# A nanobody against a VOC domain-containing protein

A strand that mixes hydrophobic and acidic side chains poses a chemical problem: a binder has to cover the greasy groups while leaving the charges water or a polar partner. The site on this VOC domain-containing protein was such a strand, together with nearby strands, loops and a helix.

Target sequence: MTGFADHRRIATITLVVADYDEAIAWYVGKLGFVLCDDIELGDGKRWVTVTPAVGQGPRLLLAEALDDVQKSRVGDQTGGRVVLFLETDDFARDHATMLENGVEFHETPRHEPYGTVAVFADLYGNLWDLIEPKR

Starting nanobody (VHH): QVQLVESGGGLVQAGGSLRLSCAASGYDIDLSSFGWFRQAPGKEREGVAAMTALKVLTLYADSVKGRFTISRDKGKNTVYLQMDSLKPEDTATYYCAAQRPTTKTRGRRHWGQGTQVTVSS

Co-folded model of the target and the binder:
């Protein structure tokens, strides 16, 4: 028995972006993500979320940088470490599609004991892993 | 077929309350995002309250925060706006809007036809 409810989950992860629309275009157009929310309440701020699949896993909140501190983190959210891992059920399919779409991969695929993996960069240089876990 | 139908508008004295309803057909209200918007004569339509997809978060404009509450009833497939402590500046046509998840780079927002709220001083 834990001291926390077993039904908790990470629902939303924030990524600071330079512009809502360019980030939407990249994540939807290059990675095939689904646009879930795009809500504006009248002050120019938007609540924008994207996800690889509706109803599965967390959503990525695309948050437009407002001040110089936030702007300095665009593309550098984790200081050069991988920020997120994109799991796939078919690495070869998705890797080929992402290359065709112009996604920048920083290495050729690696075949590790835990799966097939390659690092790619988003439009700002934030690093992701594309990974097909070994079953 | 997708449809949003608002109801519950009317005339109310300042300080009073109203509850607006938005009956949604053709939507799964858990998967869509919903918003209430308002437009007074001669003004731009403005967002008032919103509920994100998958029920996670509610958002409010600063002008209504603490006075208005958005909620839903999944069993009736209906979204509500409870409006308390109403002020004359809340007078407007209120619209319900919904947006479904999309693989396009721009979402298409679907609108109801609106319900009039008039707050007298």
């Amino acid at each position: 028995m834990t001291g926390f409810a077993d039904h908790r989950r990470i629902a939303t992860i924030t990524l600071v972006v330079a512009d809502y629309d360019e980030a939407i275009a990249w994540y939807v157009g290059k990675l095939g993500f689904v646009l879930c929310d795009d809500i504006e309440l009248g002050d120019g701020k938007r609540w924008v979320t994207v996800t690889p699949a509706v109803g599965q896993g967390p959503r990525l909140l695309l948050a437009e940088a407002l001040d110089d501190v936030q702007k300095s983190r665009v593309g550098d959210q984790t200081g050069g470490r991988v920020v997120l891992f994109l799991e796939t059920d078919d690495f070869a399919r998705d890797h080929a599609t992402m290359l065709e779409n112009g996604v920048e991969f920083h290495e050729t695929p690696r075949h590790e004991p835990y799966g097939t993996v390659a690092v790619f960069a988003d439009l700002y240089g934030n690093l992701w892993d594309l990974i097909e876990p070994k079953r | 077929q997708v449809q949003l139908v608002e109801s519950g508008g009317g005339l109310v004295q300042a300080g009073g309350s109203l509850r607006l309803s938005c009956a949604a057909s053709g939507y799964d209200i858990d998967l869509s995002s919903f918003g209430w918007f308002r437009q007074a004569p001669g003004k731009e339509r403005e967002g008032v309250a919103a509920m994100t997809a998958l029920k996670v978060l509610t958002l409010y404009a600063d002008s209504v925060k603490g006075r208005f509450t958005i909620s839903r009833d999944k069993g009736k497939n209906t979204v509500y706006l409870q409006m308390d402590s109403l002020k004359p500046e809340d007078t407007a046509t209120y619209y319900c809007a919904a947006q479904r998840p999309t693989t396009k780079t721009r979402g298409r927002r679907h609108w109801g036809q609106g319900t009039q709220v008039t707050v007298s001083s």

All structures and effects reported here came from computational prediction, and none was measured. Numbering is sequential along each chain, with no antibody scheme applied. Each candidate was compared with the parent, the best design at that point. Target residues are labeled as such, and all others belong to the binder.

## CDR1, CDR2 and CDR3 across the site

Owing to S33Q in CDR1 and T103M in CDR3, the predicted complex weakened sharply. S33 had rested against target I39, while T103 had only grazed target V34 and V28. The candidate had no reliable binding geometry, and the loss could not be assigned to either mutation.

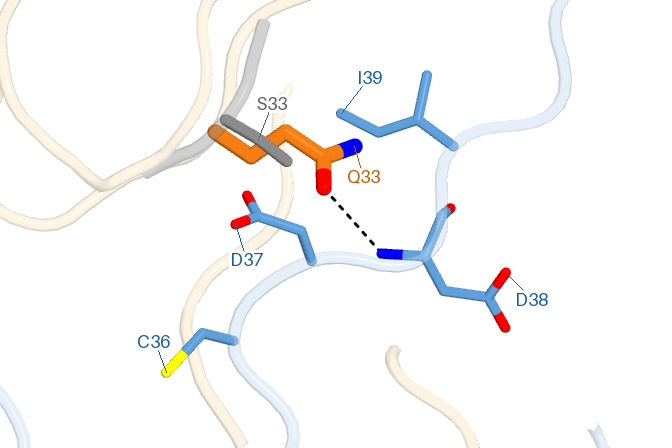
S33Q beside target C36, D37, D38 and I39, with the old side chain gray, the new one orange and target residues blue. Here and below, any dashes link polar atoms that lie close in one sampled model; the text counts only contacts that most of the models share.

Predicted affinity following L59E in CDR2 decreased relative to the parent. Leucine had covered target I39 and W47. Glutamate left both and lay against target L41, while P101 picked up target C36. A carboxylate was probably a poor replacement for hydrocarbon on this nonpolar patch.

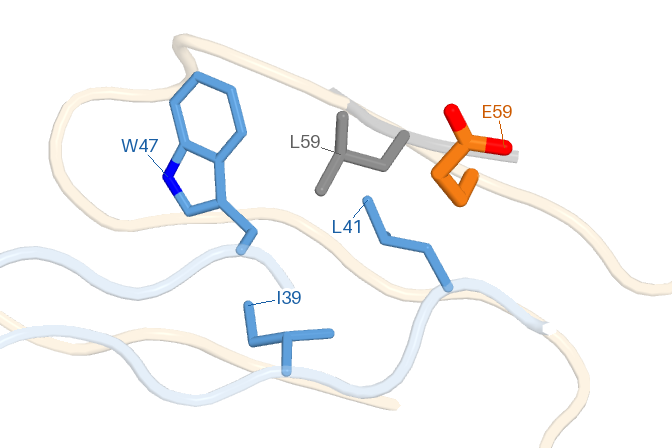
L59E with target I39, L41 and W47.

## The target helix and the CDR2 flank

When T105M in CDR3 was modeled, the complex was destabilized. Both side chains lay against target A25 and V28 on the helix. The longer, more flexible methionine thus found no new partner, though the contacts did not explain the loss.

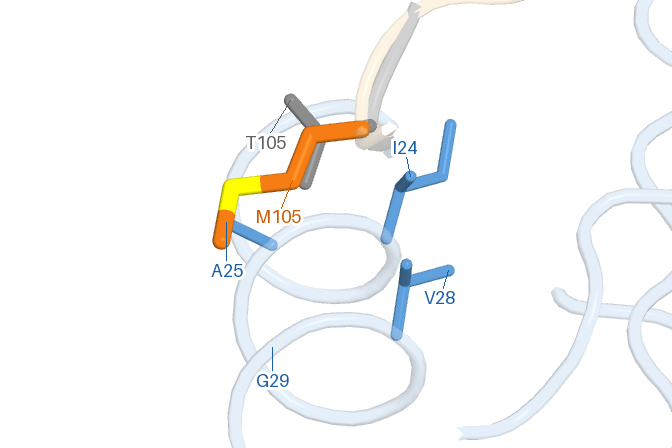
T105M facing target I24, A25, V28 and G29.

With L57Q in CDR2 and T105I in CDR3, the predicted complex stayed about as stable as before, and the parent was kept. Q57 still touched target W47, and I105 still touched target A25 and V28. Elsewhere, L59 reached target L41 and S33 lost target I39. Isoleucine branches at the beta carbon as threonine does, which may have suited the helix, but the two mutations could also have offset each other.

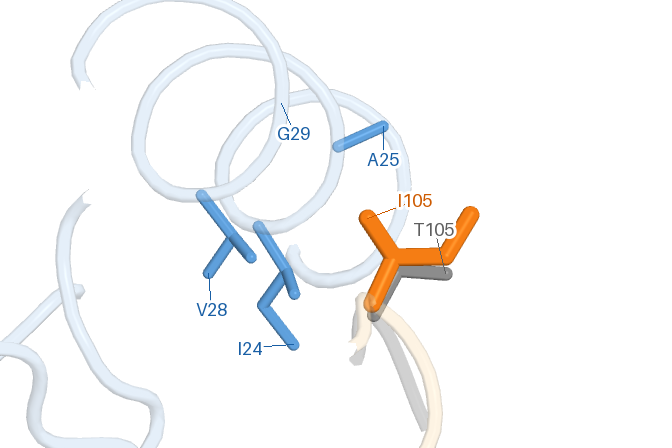
T105I facing target I24, A25, V28 and G29.

Following L54A in CDR2, computed affinity fell below that of the parent. Alanine remained in contact with target R59, as leucine had been. The lone methyl group presumably buried less of the arginine's aliphatic stem.

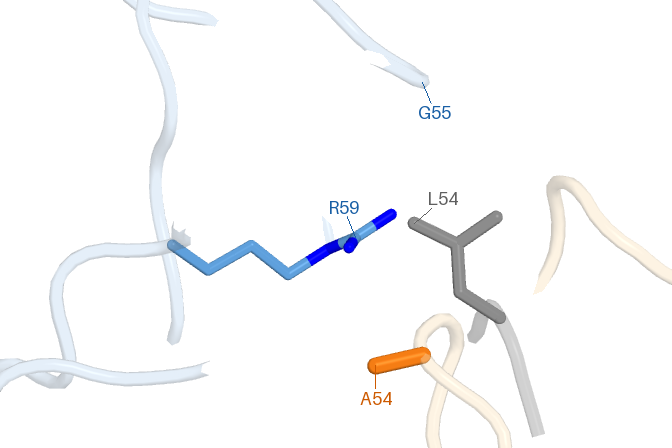
L54A near target G55 and R59.

## The target strand and its neighbors

When A50V in CDR2 and T103I in CDR3 were modeled together, the complex was strongly destabilized. A50 had sat against target I39 and T103 at the fringe of the site, but the candidate could not be placed with confidence. Valine may have crowded the isoleucine on the target, although neither mutation was tested alone.

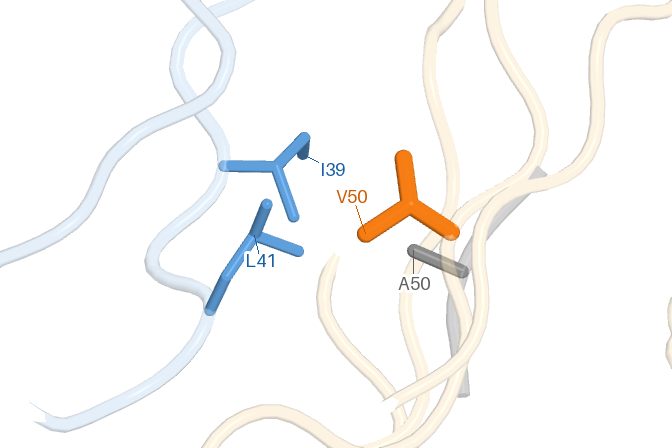
A50V near target I39 and L41.

Owing to the CDR3 pair P101A and T102I, the modeled complex became much weaker and had no dependable arrangement. P101 had touched target V54, and T102 had lain against target L35, sharing a backbone-to-backbone hydrogen bond with it. Either mutation might have disturbed the loop shape behind that bond.

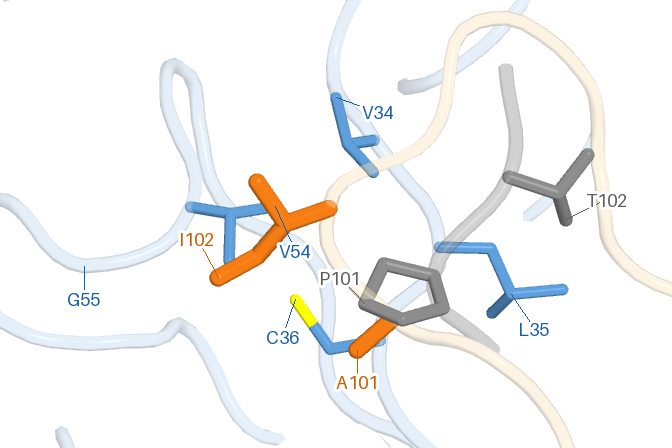
P101A and T102I laid onto the parent's pose, with target V34, L35, C36 and V54.

Predicted affinity following T52R in CDR2 dropped far below the parent's. Threonine had nestled among target D37, I39 and W47, whereas arginine gave no credible binding mode. The nearby aspartate might have offered a salt bridge, but the local fit apparently mattered more than opposite charge.

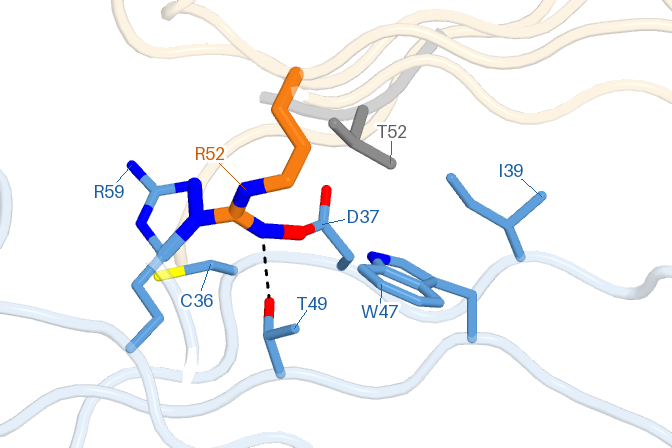
T52R among target D37, I39, W47 and R59.

When T52Y was modeled with Q99P in CDR3, the complex was severely destabilized and its geometry became uncertain. Q99 had only brushed target L35 and D38. An aromatic ring may not have fitted the niche of T52, and proline may have distorted the CDR3 backbone, but their effects were not separated.

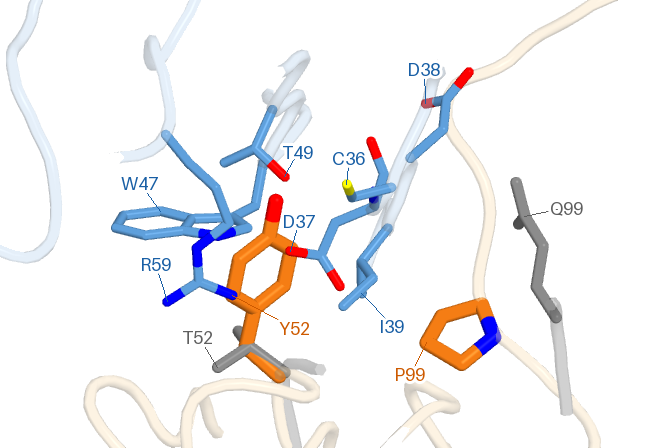
T52Y and Q99P laid onto the parent's pose, with target D37, D38, I39 and W47.

Owing to P101I in CDR3, the predicted complex strengthened, and this candidate became the parent. Proline had reached only target V54. Isoleucine kept that contact and added target V34 and C36, probably because its branched hydrocarbon covered this nonpolar patch more fully.

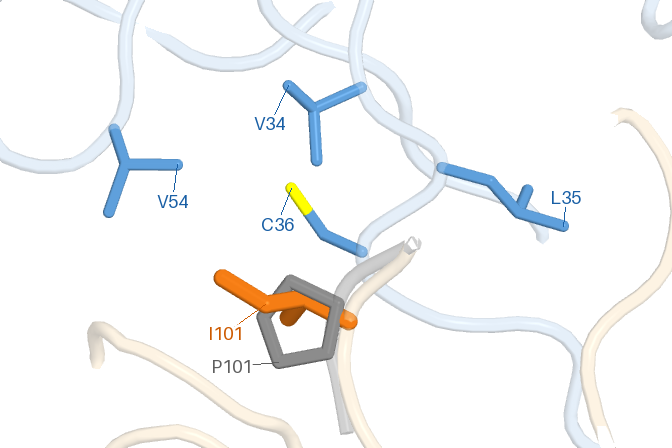
P101I with target V34, L35, C36 and V54.

Relative to the new parent, expected affinity following T52N decreased steeply. In that parent T52 lay against target D37 and W47, while the asparagine candidate had no trustworthy placement. Asparagine is polar and only a little larger, so polarity and modest size seemed insufficient here.

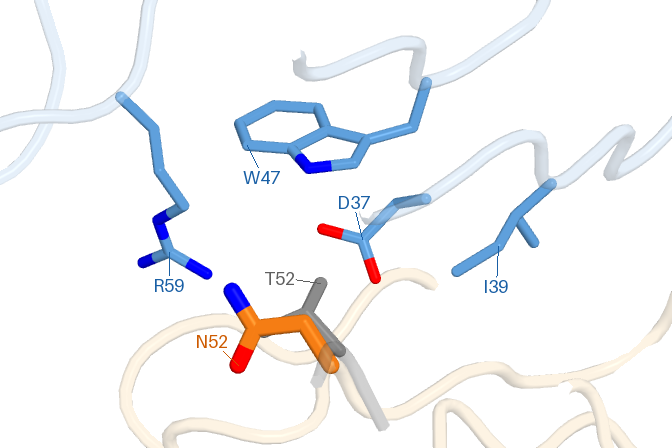
T52N laid onto the parent's pose, with target D37, I39, W47 and R59.

## The CDR3 rim

When R106W was modeled, the complex was greatly destabilized. Arginine and tryptophan both merely skimmed target L35, so the large ring added no real packing. The contacts gave no explanation for a loss of this size.

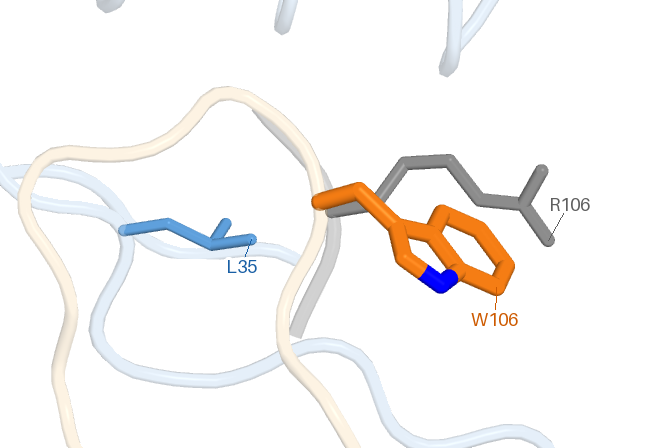
R106W near target L35.

Owing to R109E, the computed complex weakened drastically and no longer had a well-defined geometry. R109 had formed a hydrogen bond to the backbone of target D38. Glutamate cannot donate such a bond, and its negative charge was probably also repelled by this acidic stretch.

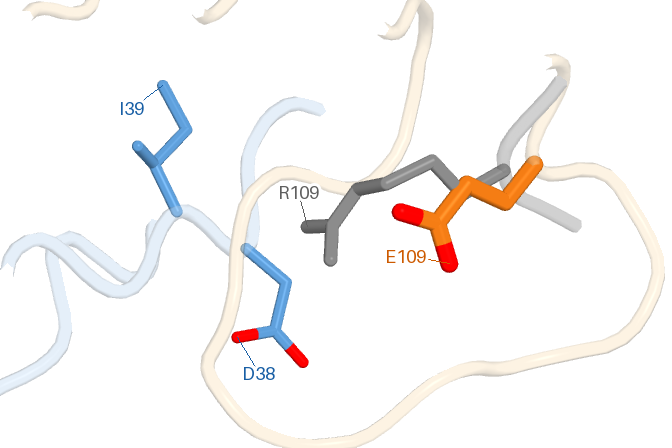
R109E laid onto the parent's pose, with target D38 and I39.

## The CDR2 and CDR3 contacts around target C36 and D37

Predicted affinity following T52F and the CDR3 mutation K104I was far lower than the parent's. T52 had contacted target D37 and W47, and K104 had only grazed target V28 and L35. No reliable complex emerged. The result matched the earlier changes at position 52, although K104I may have contributed.

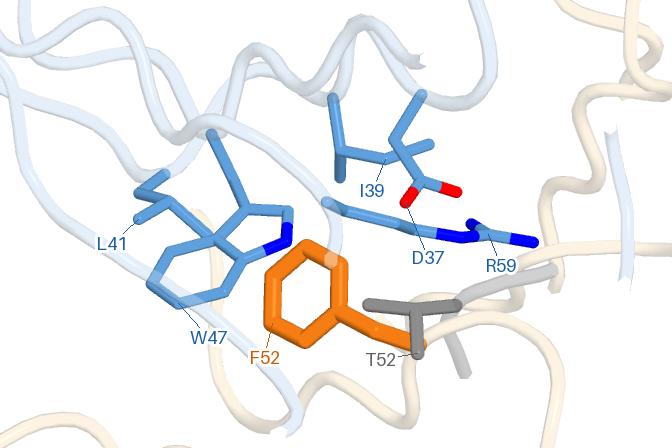
T52F among target D37, I39, L41, W47 and R59.

When I101E was modeled, the complex was heavily destabilized and its arrangement became unclear. Isoleucine had covered target V34, C36 and V54. Glutamate there would have had to shed water without a compensating charge, which supported reading this patch as hydrophobic.

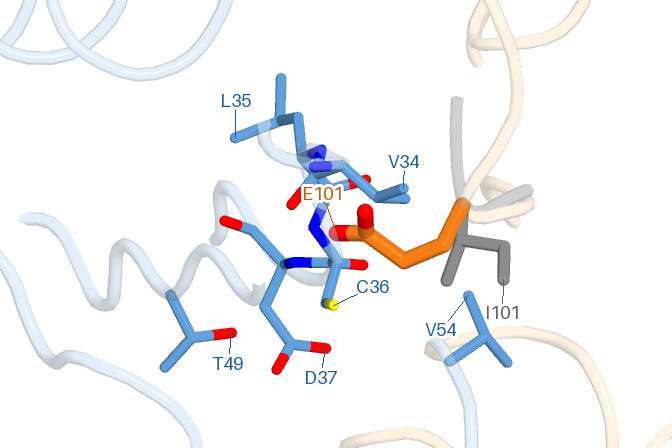
I101E laid onto the parent's pose, with target V34, C36, D37 and V54.

Owing to T52V, the predicted complex weakened sharply, again with no convincing placement. Valine has nearly the shape of threonine, with a methyl in place of the hydroxyl, so bulk could not explain every loss here. The niche by target D37 and W47 seemed to need both the compact shape and the hydroxyl, although no hydrogen bond from T52 to the target was identified.

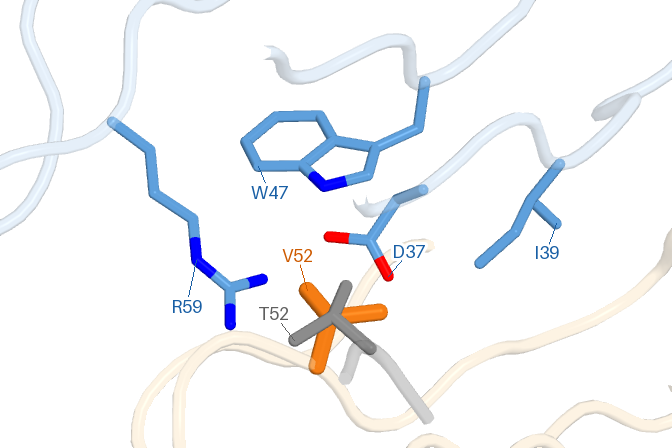
T52V among target D37, I39, W47 and R59.

Computed affinity following G107M in CDR3 increased over the parent's, and the mutation was carried forward. Glycine had made only glancing contact with target L35. Methionine lay along target L35, C36, D37 and D38, where its flexible, uncharged side chain probably filled space that glycine had left empty.

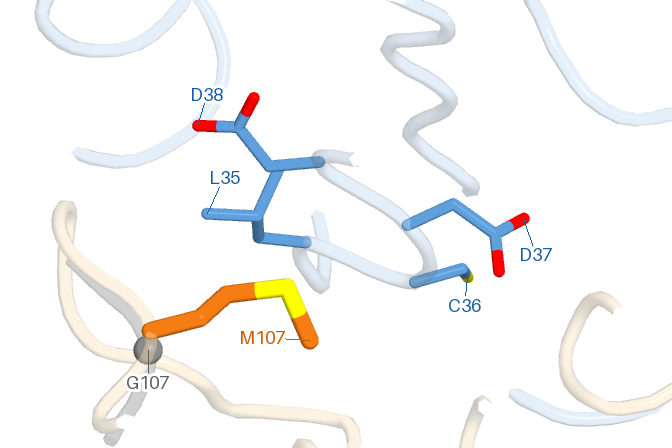
G107M along target L35, C36, D37 and D38.

When K55D in CDR2 and T103R in CDR3 were modeled, the complex was stabilized, and both were kept. K55 had made a backbone hydrogen bond to target R59. D55 packed against that arginine and formed a salt bridge with it, despite sitting near the like charge of target D37. R103 settled onto target V34, which threonine had only grazed. T52 regained target I39, and A53 lost a backbone hydrogen bond to target R59. The charge pairing was a plausible source of the gain, but neither mutation was isolated.

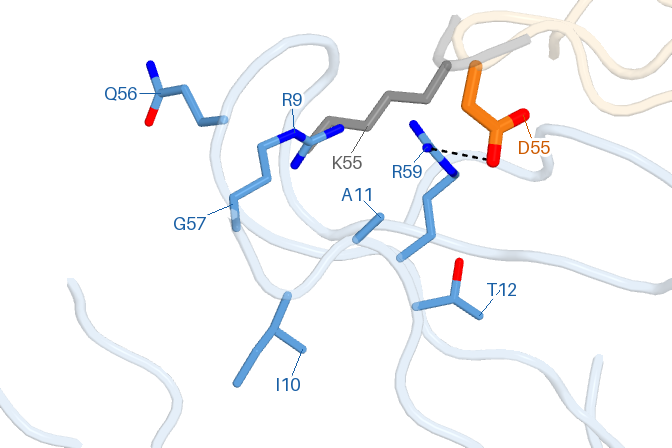
K55D with target R9, T12, Q56 and R59.

## The complex as a whole

The best design carried K55D, P101I, T103R and G107M. Its predicted binding was far better than that of the starting nanobody, and its interface was modeled with confidence.

Final sequence: QVQLVESGGGLVQAGGSLRLSCAASGYDIDLSSFGWFRQAPGKEREGVAAMTALDVLTLYADSVKGRFTISRDKGKNTVYLQMDSLKPEDTATYYCAAQRITRKTRMRRHWGQGTQVTVSS

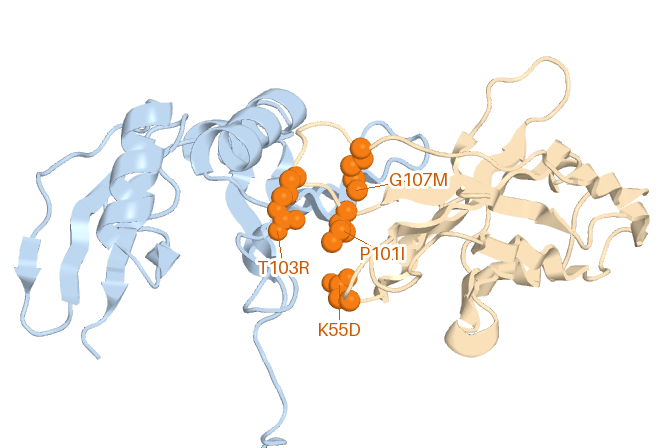
The whole final complex, with the target pale blue, the binder pale orange and side chains that differ from the start as orange spheres.

## What the predictions favored on this target

The predictions favored nonpolar packing along the target strand, held in register by backbone hydrogen bonds: T102 to target L35, A53 to target D37 and, in the final model, framework G47 to target L41. The clearest single gains came from a branched hydrophobe at 101, over target V34, C36 and V54, and methionine at 107, along target L35 to D38. Aspartate at 55, opposite target R59, and arginine at 103 were favored as a pair.

Around target D37, I39 and W47, the models preferred threonine at 52 to every replacement tried, and leucine at 59 to glutamate. Leucine also beat alanine at 54, and threonine beat methionine at 105, against the helix. Small residues at 33 and 50 looked prudent, though that evidence came only from paired mutations.

The changes to avoid, according to the predictions, were replacing T52, putting negative charge on the nonpolar patches at 59 and 101, and exchanging R106 for tryptophan or R109 for glutamate.